The target is a KOW domain-containing protein from an unclassified Jujuvirus.

Target sequence: MTTRVVAVDGFRIGDRVVVVDSMGPAGKHLVGDYGKVCRLFGGRMSFIQVDLTKSATTRTFQPHCLEHVD

Starting binder: NEEEEEEEGEDEKEAAEFIELLNEFLAVVGEKYANPDNEYYVEFPDRIDRGLARIMRRYLRVLRHVKNRRLRRRKLRRLKRELRRLLRRVRRQ

The two are predicted to dock like this:
Amino acid sequence: MTTRVVAVDGFRIGDRVVVVDSMGPAGKHLVGDYGKVCRLFGGRMSFIQVDLTKSATTRTFQPHCLEHVD
Amino acid sequence: NEEEEEEEGEDEKEAAEFIELLNEFLAVVGEKYANPDNEYYVEFPDRIDRGLARIMRRYLRVLRHVKNRRLRRRKLRRLKRELRRLLRRVRRQ
């Protein structure tokens, strides 16, 4: 039985994304990095967690900081 | 003005520290409240949702609208402390 396909602001687990903005000075060096969505946080504000390839770290972003690749 | 110049870096440092704390917070919440049926999607518990949303709205408003760097640093430092307090609540449960 098909259960929930969860999307947060159009992002789903496994989506390939690129960082196009930062949520402050600490994230500026991440702009241009890319990866896969690995976790979604739903609530009054949404957050998208991404396994970043170049920085080899898992970071979380507001949806407007990300764009789909491809 | 030397005091003014020294404070320019301090507000940016506080913002960076806040974001690092936010990433830690979300990692902890993600592991603690992962749904066994959908481990990749996390809905914030109600108390966490309200607290985080309030903190984040104020953070974004500070970055966008507060021009006085000393006041900005003070507000960011307070928001960081509030987020740390919320994280401690999460870790206790």
């Amino acid at each position: 039985m098909t259960t929930r396909v969860v999307a947060v602001d159009g992002f789903r687990i496994g989506d390939r994304v690129v960082v196009v903005d930062s949520m402050g000075p600490a994230g500026k060096h991440l702009v241009g990095d890319y990866g896969k969505v690995c976790r979604l946080f739903g609530g009054r504000m949404s957050f998208i967690q991404v396994d970043l390839t170049k920085s080899a770290t898992t970071r979380t972003f507001q949806p407007h900081c990300l764009e789909h690749v491809d | 003005n030397e005091e003014e110049e020294e404070e320019e870096g301090e507000d940016e440092k506080e913002a960076a520290e806040f974001i690092e704390l936010l990433n830690e917070f979300l990692a902890v919440v993600g592991e603690k409240y992962a749904n066994p049926d959908n481990e990749y999607y996390v809905e914030f518990p109600d108390r966490i949702d309200r607290g985080l949303a309030r903190i984040m709205r104020r953070y974004l408003r500070v970055l966008r609208h507060v021009k006085n760097r000393r006041l900005r640093r003070r507000k960011l430092r307070r928001l960081k402390r509030e987020l740390r307090r919320l994280l401690r609540r999460v870790r206790r449960q």

All structures here are computed, and each mutation's effect is inferred from how a model rates the interface, without any measurement.

## Variant 1

The binder receives L26V, E31I and D49H. L26 rests against target F41, F47 and T60, E31 grazes target R39, and D49 forms a salt bridge with target R44. The calculation strongly disfavors the combination, so the starting design remains the parent. V26 no longer reaches target F47, and H49 gives up the salt bridge, although it adds a hydrogen bond to the target M45 backbone. Either loss could contribute.

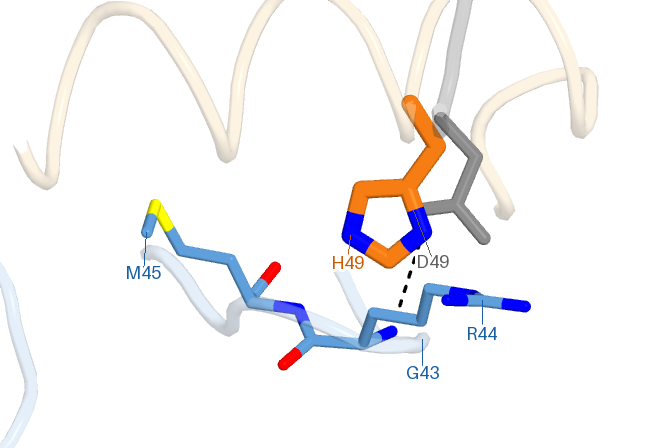
D49H beside target G43, R44 and M45, with the old side chain gray, the new one orange and target residues blue. Here and below, any dashes link polar atoms that lie close in one sampled model; the text goes by what most predictions agree on, which may be fewer bonds.

## Variant 2

F44W enlarges a binder loop residue that touches target F41, G42 and F47. The change is predicted to be tolerated, without improving on the parent. Tryptophan keeps both aromatic neighbors, so the extra bulk seems to fit but add little.

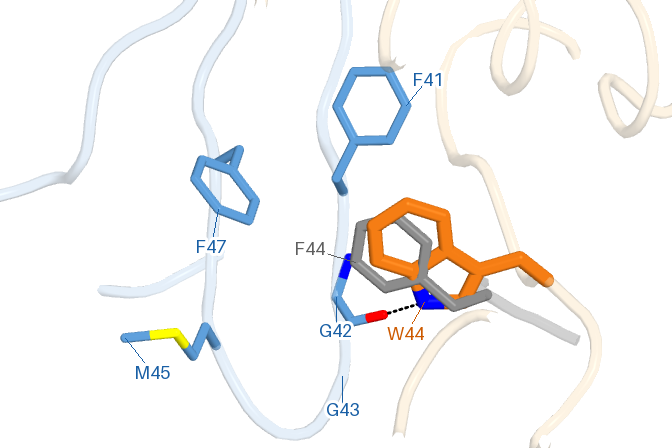
F44W with target F41, G42, G43, M45 and F47.

## Variant 3

F44I replaces the same ring with a branched aliphatic side chain. Predicted affinity is essentially unchanged, and the parent stays. Isoleucine touches only target F41, suggesting that a ring here, and its contact with target F47, are dispensable.

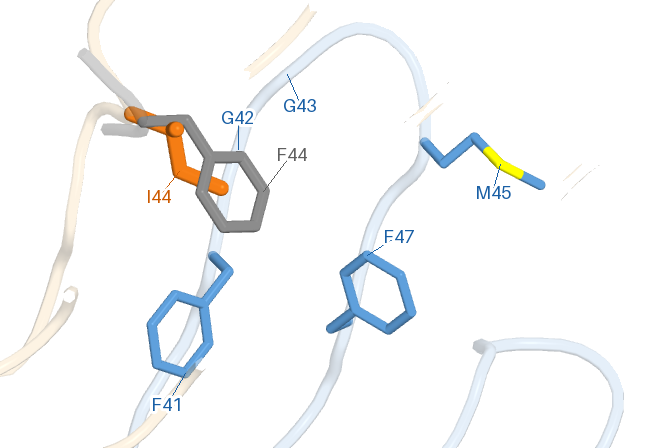
F44I with target F41, G42, G43, M45 and F47.

## Variant 4

F44H comes with E12R and A27D in helix 2. Binder F44 lies against the target's F41 and F47, E12 touches target P25, and A27 has no steady partner. By the model, this variant is much less likely to bind, and it is dropped. The pose shifts: D27 pairs with target R39, but H44 has no stable contact, and the bridge from binder E20 to target R59 breaks. Polar histidine may suit the hydrophobic patch poorly, though its effect is not isolated.

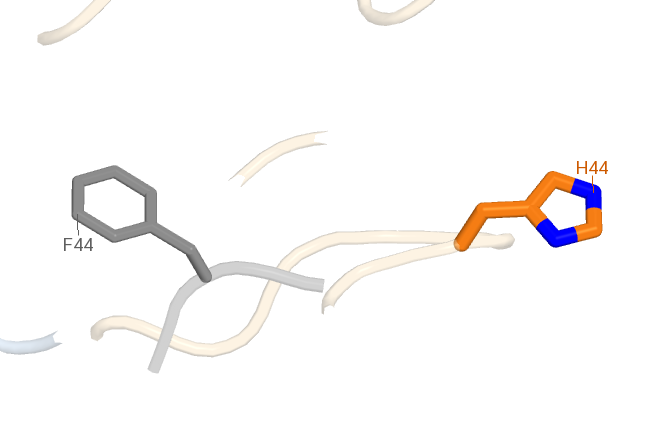
F44H, with the old binder laid onto the new pose and no target residue near enough to draw.

## Variant 5

The mutations are A15E, Y40D, Y41V and E43Q. Binder A15 has no steady contact, and E43 skims target G42. At the start of the binder's strand, Y40 touches target I13 and bonds to the L40 backbone, while Y41 covers target V6, V8 and L40. Predicted affinity rises, and all four are carried into a new parent.

E15 reaches the target's G24–A26 stretch and hydrogen-bonds to the A26 backbone. D40 forms a salt bridge with target R4, and V41 makes a backbone hydrogen bond with target V5 amid hydrophobic neighbors. Valine's preference for strands may help, but the credit cannot be divided.

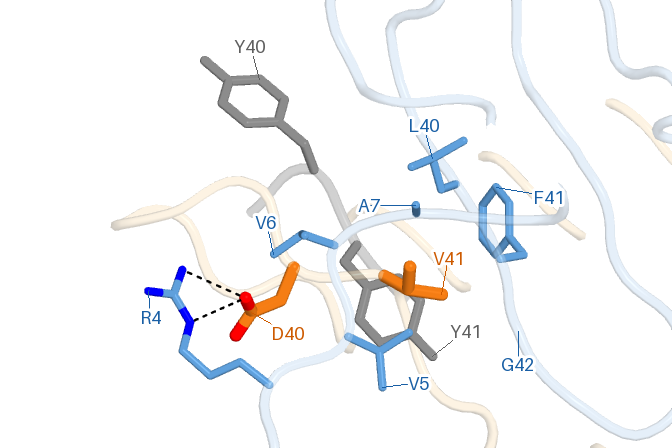
Y41V and Y40D with target R4, V5, V6, A7, L40, F41 and G42.

## Variant 6

R57K alters a helix 3 residue that only brushes target R44 and M45. The variant is inferior by the score and is discarded. Lysine keeps the charge and settles against target M45, so the contacts do not explain the decline.

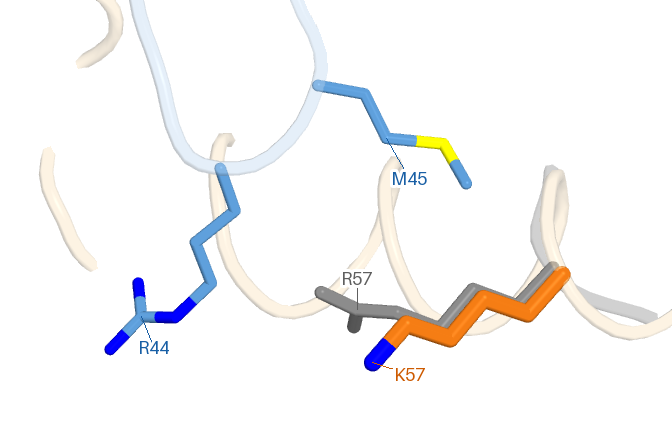
R57K near target R44 and M45.

## Variant 7

This variant combines E15V, E39W, R50Q and A53D. Binder E15 bonds to the target A26 backbone, E39 touches target I13, and R50 and A53 flank target R44. The calculation rates it about level with the parent, which is retained. V15 keeps its contact with target P25 and A26 without the hydrogen bond, and W39 engages target R39. Neither Q50 nor D53 forms a salt bridge with target R44. Gains and losses may cancel.

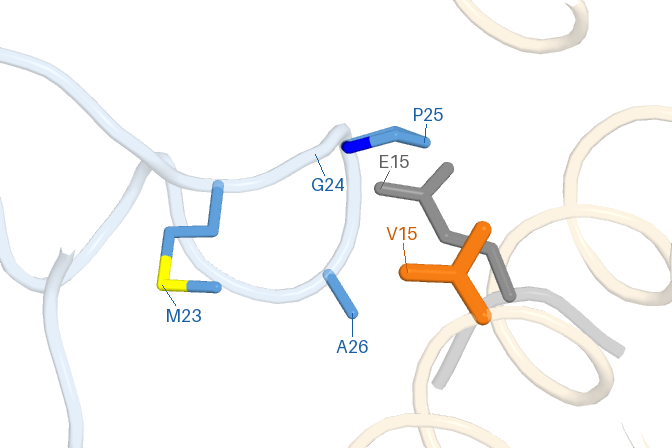
E15V with target M23, G24, P25 and A26.

## Variant 8

Here the binder takes L26S, E39K and V42I. L26 contacts target F41, F47 and T60, E39 meets target I13, and V42 pairs with the target backbone at L40 and G42. Predicted affinity falls sharply, and none is kept. I42 preserves the pairing, but K39 loses its partner and S26 reaches only target F41. As in variant 1, shrinking L26 accompanies a large drop, suggesting that leucine's hydrophobic reach matters, although neither variant tests it alone.

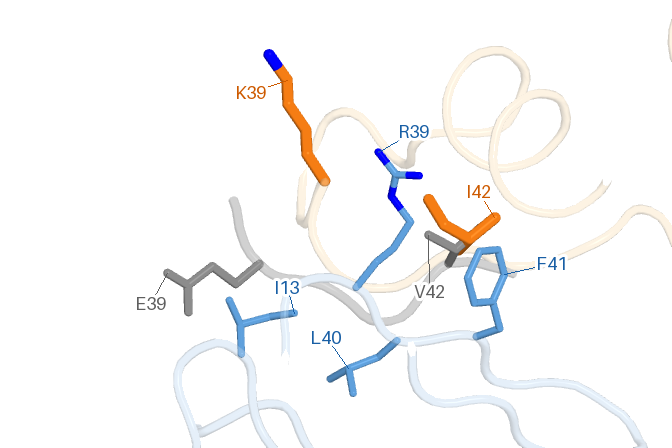
V42I and E39K with target I13, R39, L40 and F41.

## Variant 9

A27G removes a binder methyl group at the fringe of target R39 and Q49. The model is indifferent, and alanine stays. Glycine remains just as marginal, so the methyl probably contributes little.

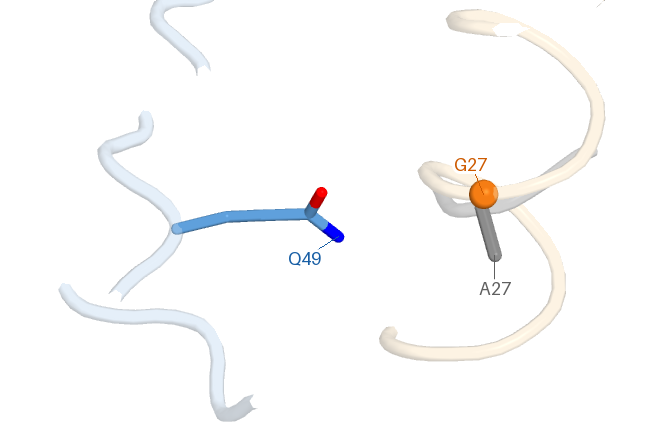
A27G near target Q49.

## Variant 10

A16V, V41F and M56V are introduced together. Binder A16 grazes target A26, V41 runs alongside target V5–V8, and M56 lies on target M45 and F47. The set is predicted to be damaging, and the parent stands. V16 now touches target A26, while neighboring E15 loses its hold there. F41 of the binder lacks the backbone bond to target V5, and V56 keeps methionine's partners. Crowding by the two larger side chains is one possible cause.

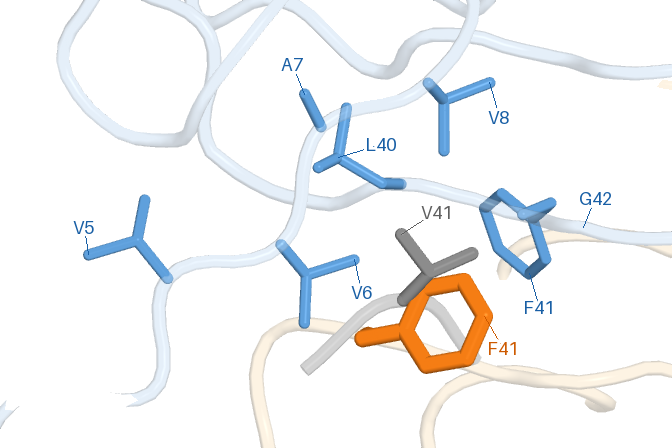
V41F with target V5, V6, A7, V8, L40, F41 and G42.

## Variant 11

E39V, D40I and F44N change the loops flanking the binder's strand, where E39 touches target I13, D40 pairs with target R4, and F44 meets target F41 and G42. The calculation disfavors this variant, and it is set aside. V39 and N44 have no steady partners, and I40 makes only glancing contacts. Like histidine earlier, polar asparagine fails to hold target F41, which may account for part of the loss.

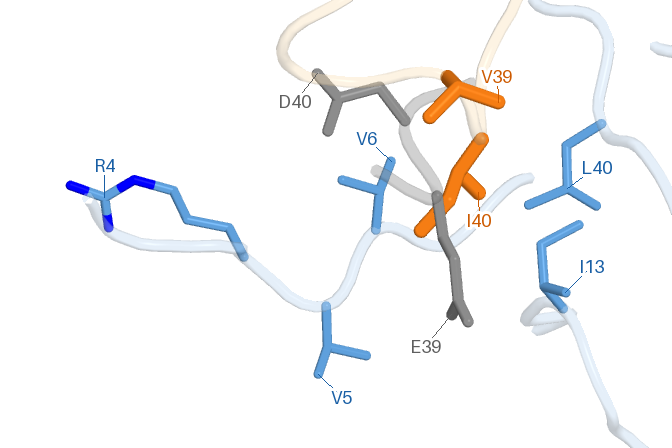
D40I and E39V with target R4, V5, V6, I13 and L40.

## Variant 12

E39W is now made alone, replacing the binder glutamate beside target I13. Predicted affinity falls, so glutamate stays. Tryptophan finds no stable contact, and binder V41 loses its backbone bond to target V5. In variant 7 the same tryptophan reached target R39, so its effect appears to depend on the accompanying mutations.

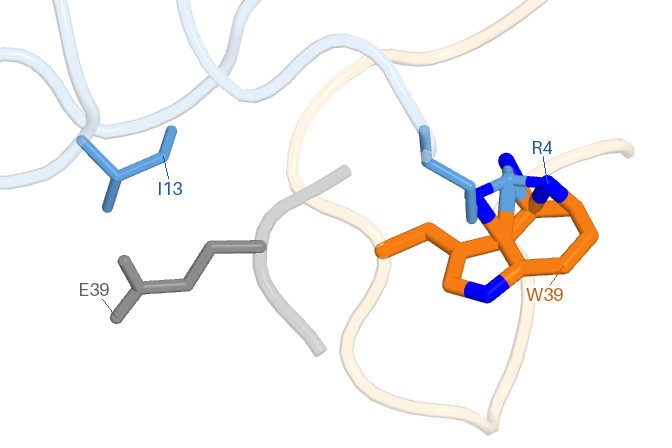
E39W near target R4 and I13.

## Variant 13

The binder acquires E15I, D40E and V42A. E15 bonds to the target A26 backbone, D40 bridges to target R4, and V42 lies against target R39 and F41. The result is far inferior by the score and goes no further. I15 touches only target P25, E40 turns to target I13 and C38, and A42 loses target R39 and the backbone bond to G42. Alanine favors strands less than valine and may weaken the pairing, though the other mutations could share responsibility.

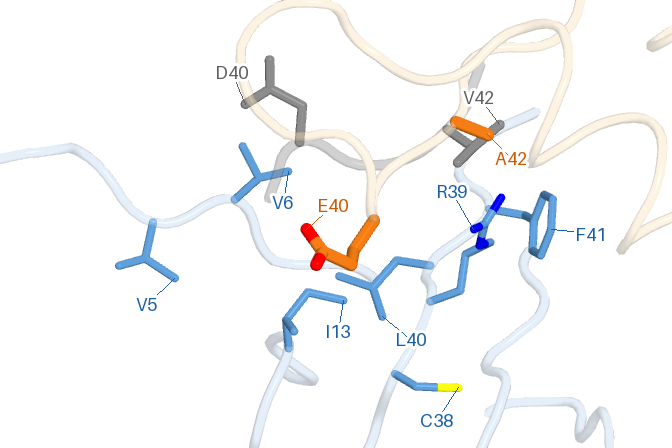
V42A and D40E with target V5, V6, I13, C38, R39, L40 and F41.

## Variant 14

N23E puts a negative charge on a helix 2 residue that hydrogen-bonds to the side chain and backbone of target T60. It is predicted to be advantageous and becomes the parent. Glutamate keeps both bonds and adds a salt bridge to target R59, the likely source of the gain. Binder D40 and F44 regain backbone bonds to target L40 and G42. The links to target R4 and V5 from variant 5 disappear, so they seem nonessential.

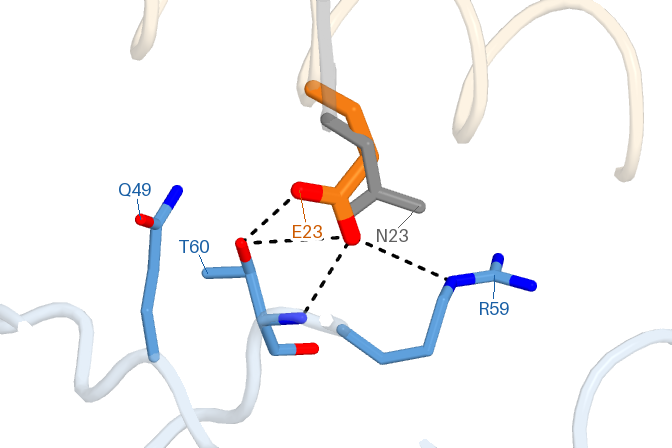
N23E with target Q49, R59 and T60.

## Variant 15

F44I returns, accompanied by D49S and L63R. Binder F44 touches target F41, G42 and F47, D49 bridges to target R44, and L63 only skirts target M23–P25. By the model, the variant is more likely to bind, and all three are carried forward.

R63 hydrogen-bonds to the side chain of target S22 and the backbone of S22 and M23, polar groups that leucine's side chain cannot satisfy. S49 keeps the bond to the target R44 backbone without a salt bridge, and I44 holds target F41. Since F44I was neutral in an earlier parent, the helix 3 mutations are plausible contributors, though neither is isolated.

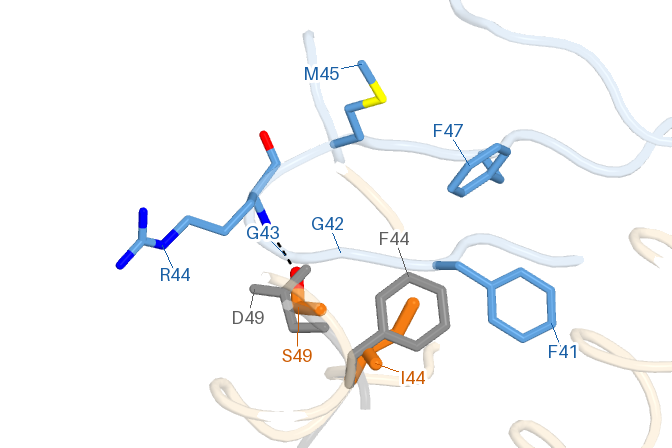
F44I and D49S with target F41, G42, G43, R44, M45 and F47.

## Variant 16

The mutations are E15R, E20H, V41R and R50E. Binder E15 touches target P25, E20 pairs with target R59, V41 contacts target V6, and R50 sits near the like-charged target R44. The calculation heavily disfavors the set, leaving the parent in place. E50 gains a salt bridge to target R44, but binder D46 loses its own. H20 abandons target R59, and R41 brings a charge beside hydrophobic target V8 and L40. These costs probably outweigh the new pair.

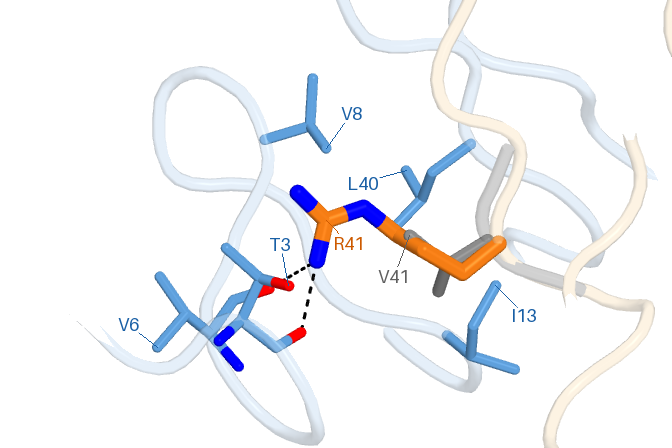
V41R with target T3, V6, V8, I13 and L40.

## What the target wants

The best design is variant 15, far superior to the start by the score and with a confidently predicted interface. It carries A15E, N23E, Y40D, Y41V, E43Q, F44I, D49S and L63R.

Final binder: NEEEEEEEGEDEKEEAEFIELLEEFLAVVGEKYANPDNEDVVQIPDRISRGLARIMRRYLRVRRHVKNRRLRRRKLRRLKRELRRLLRRVRRQ

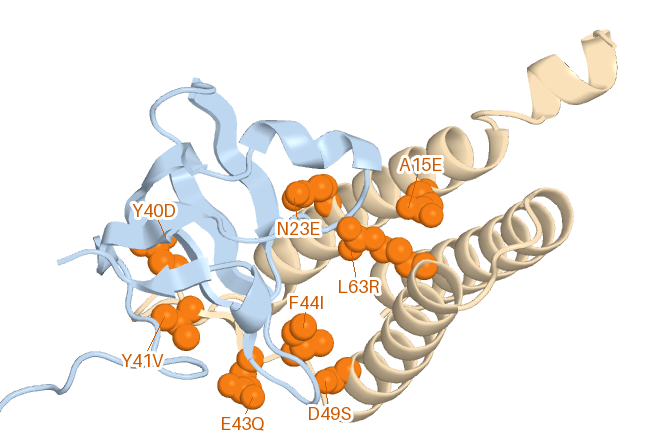
The final complex, with the target pale blue, the binder pale orange and the side chains that differ from the start as orange spheres.

The predictions favor hydrophobic cover for target F41, M45 and F47, supplied by binder L22, L26, V29, I44, L52, A53 and M56. Position 44 accepts phenylalanine, tryptophan or isoleucine. Binder residues 40–44 pair with the target backbone at L40 and G42, and the best design has strand-forming valines at 41 and 42.

Around this core, the model favors glutamates at binder 20 and 23 facing target R59, with E23 the only gain traced to a single mutation. D46 and S49 hold the side chain and backbone of target R44, while R63 offers hydrogen bond donors to target S22 and M23.

The calculations argue against shrinking binder L26 or V42, placing polar residues at 44, putting bulk or charge at 41, and removing the acid at 20, although all these warnings come from combined mutations. R57K and E39W are each disfavored alone. A new salt bridge does not ensure a predicted gain when established contacts are lost along with it.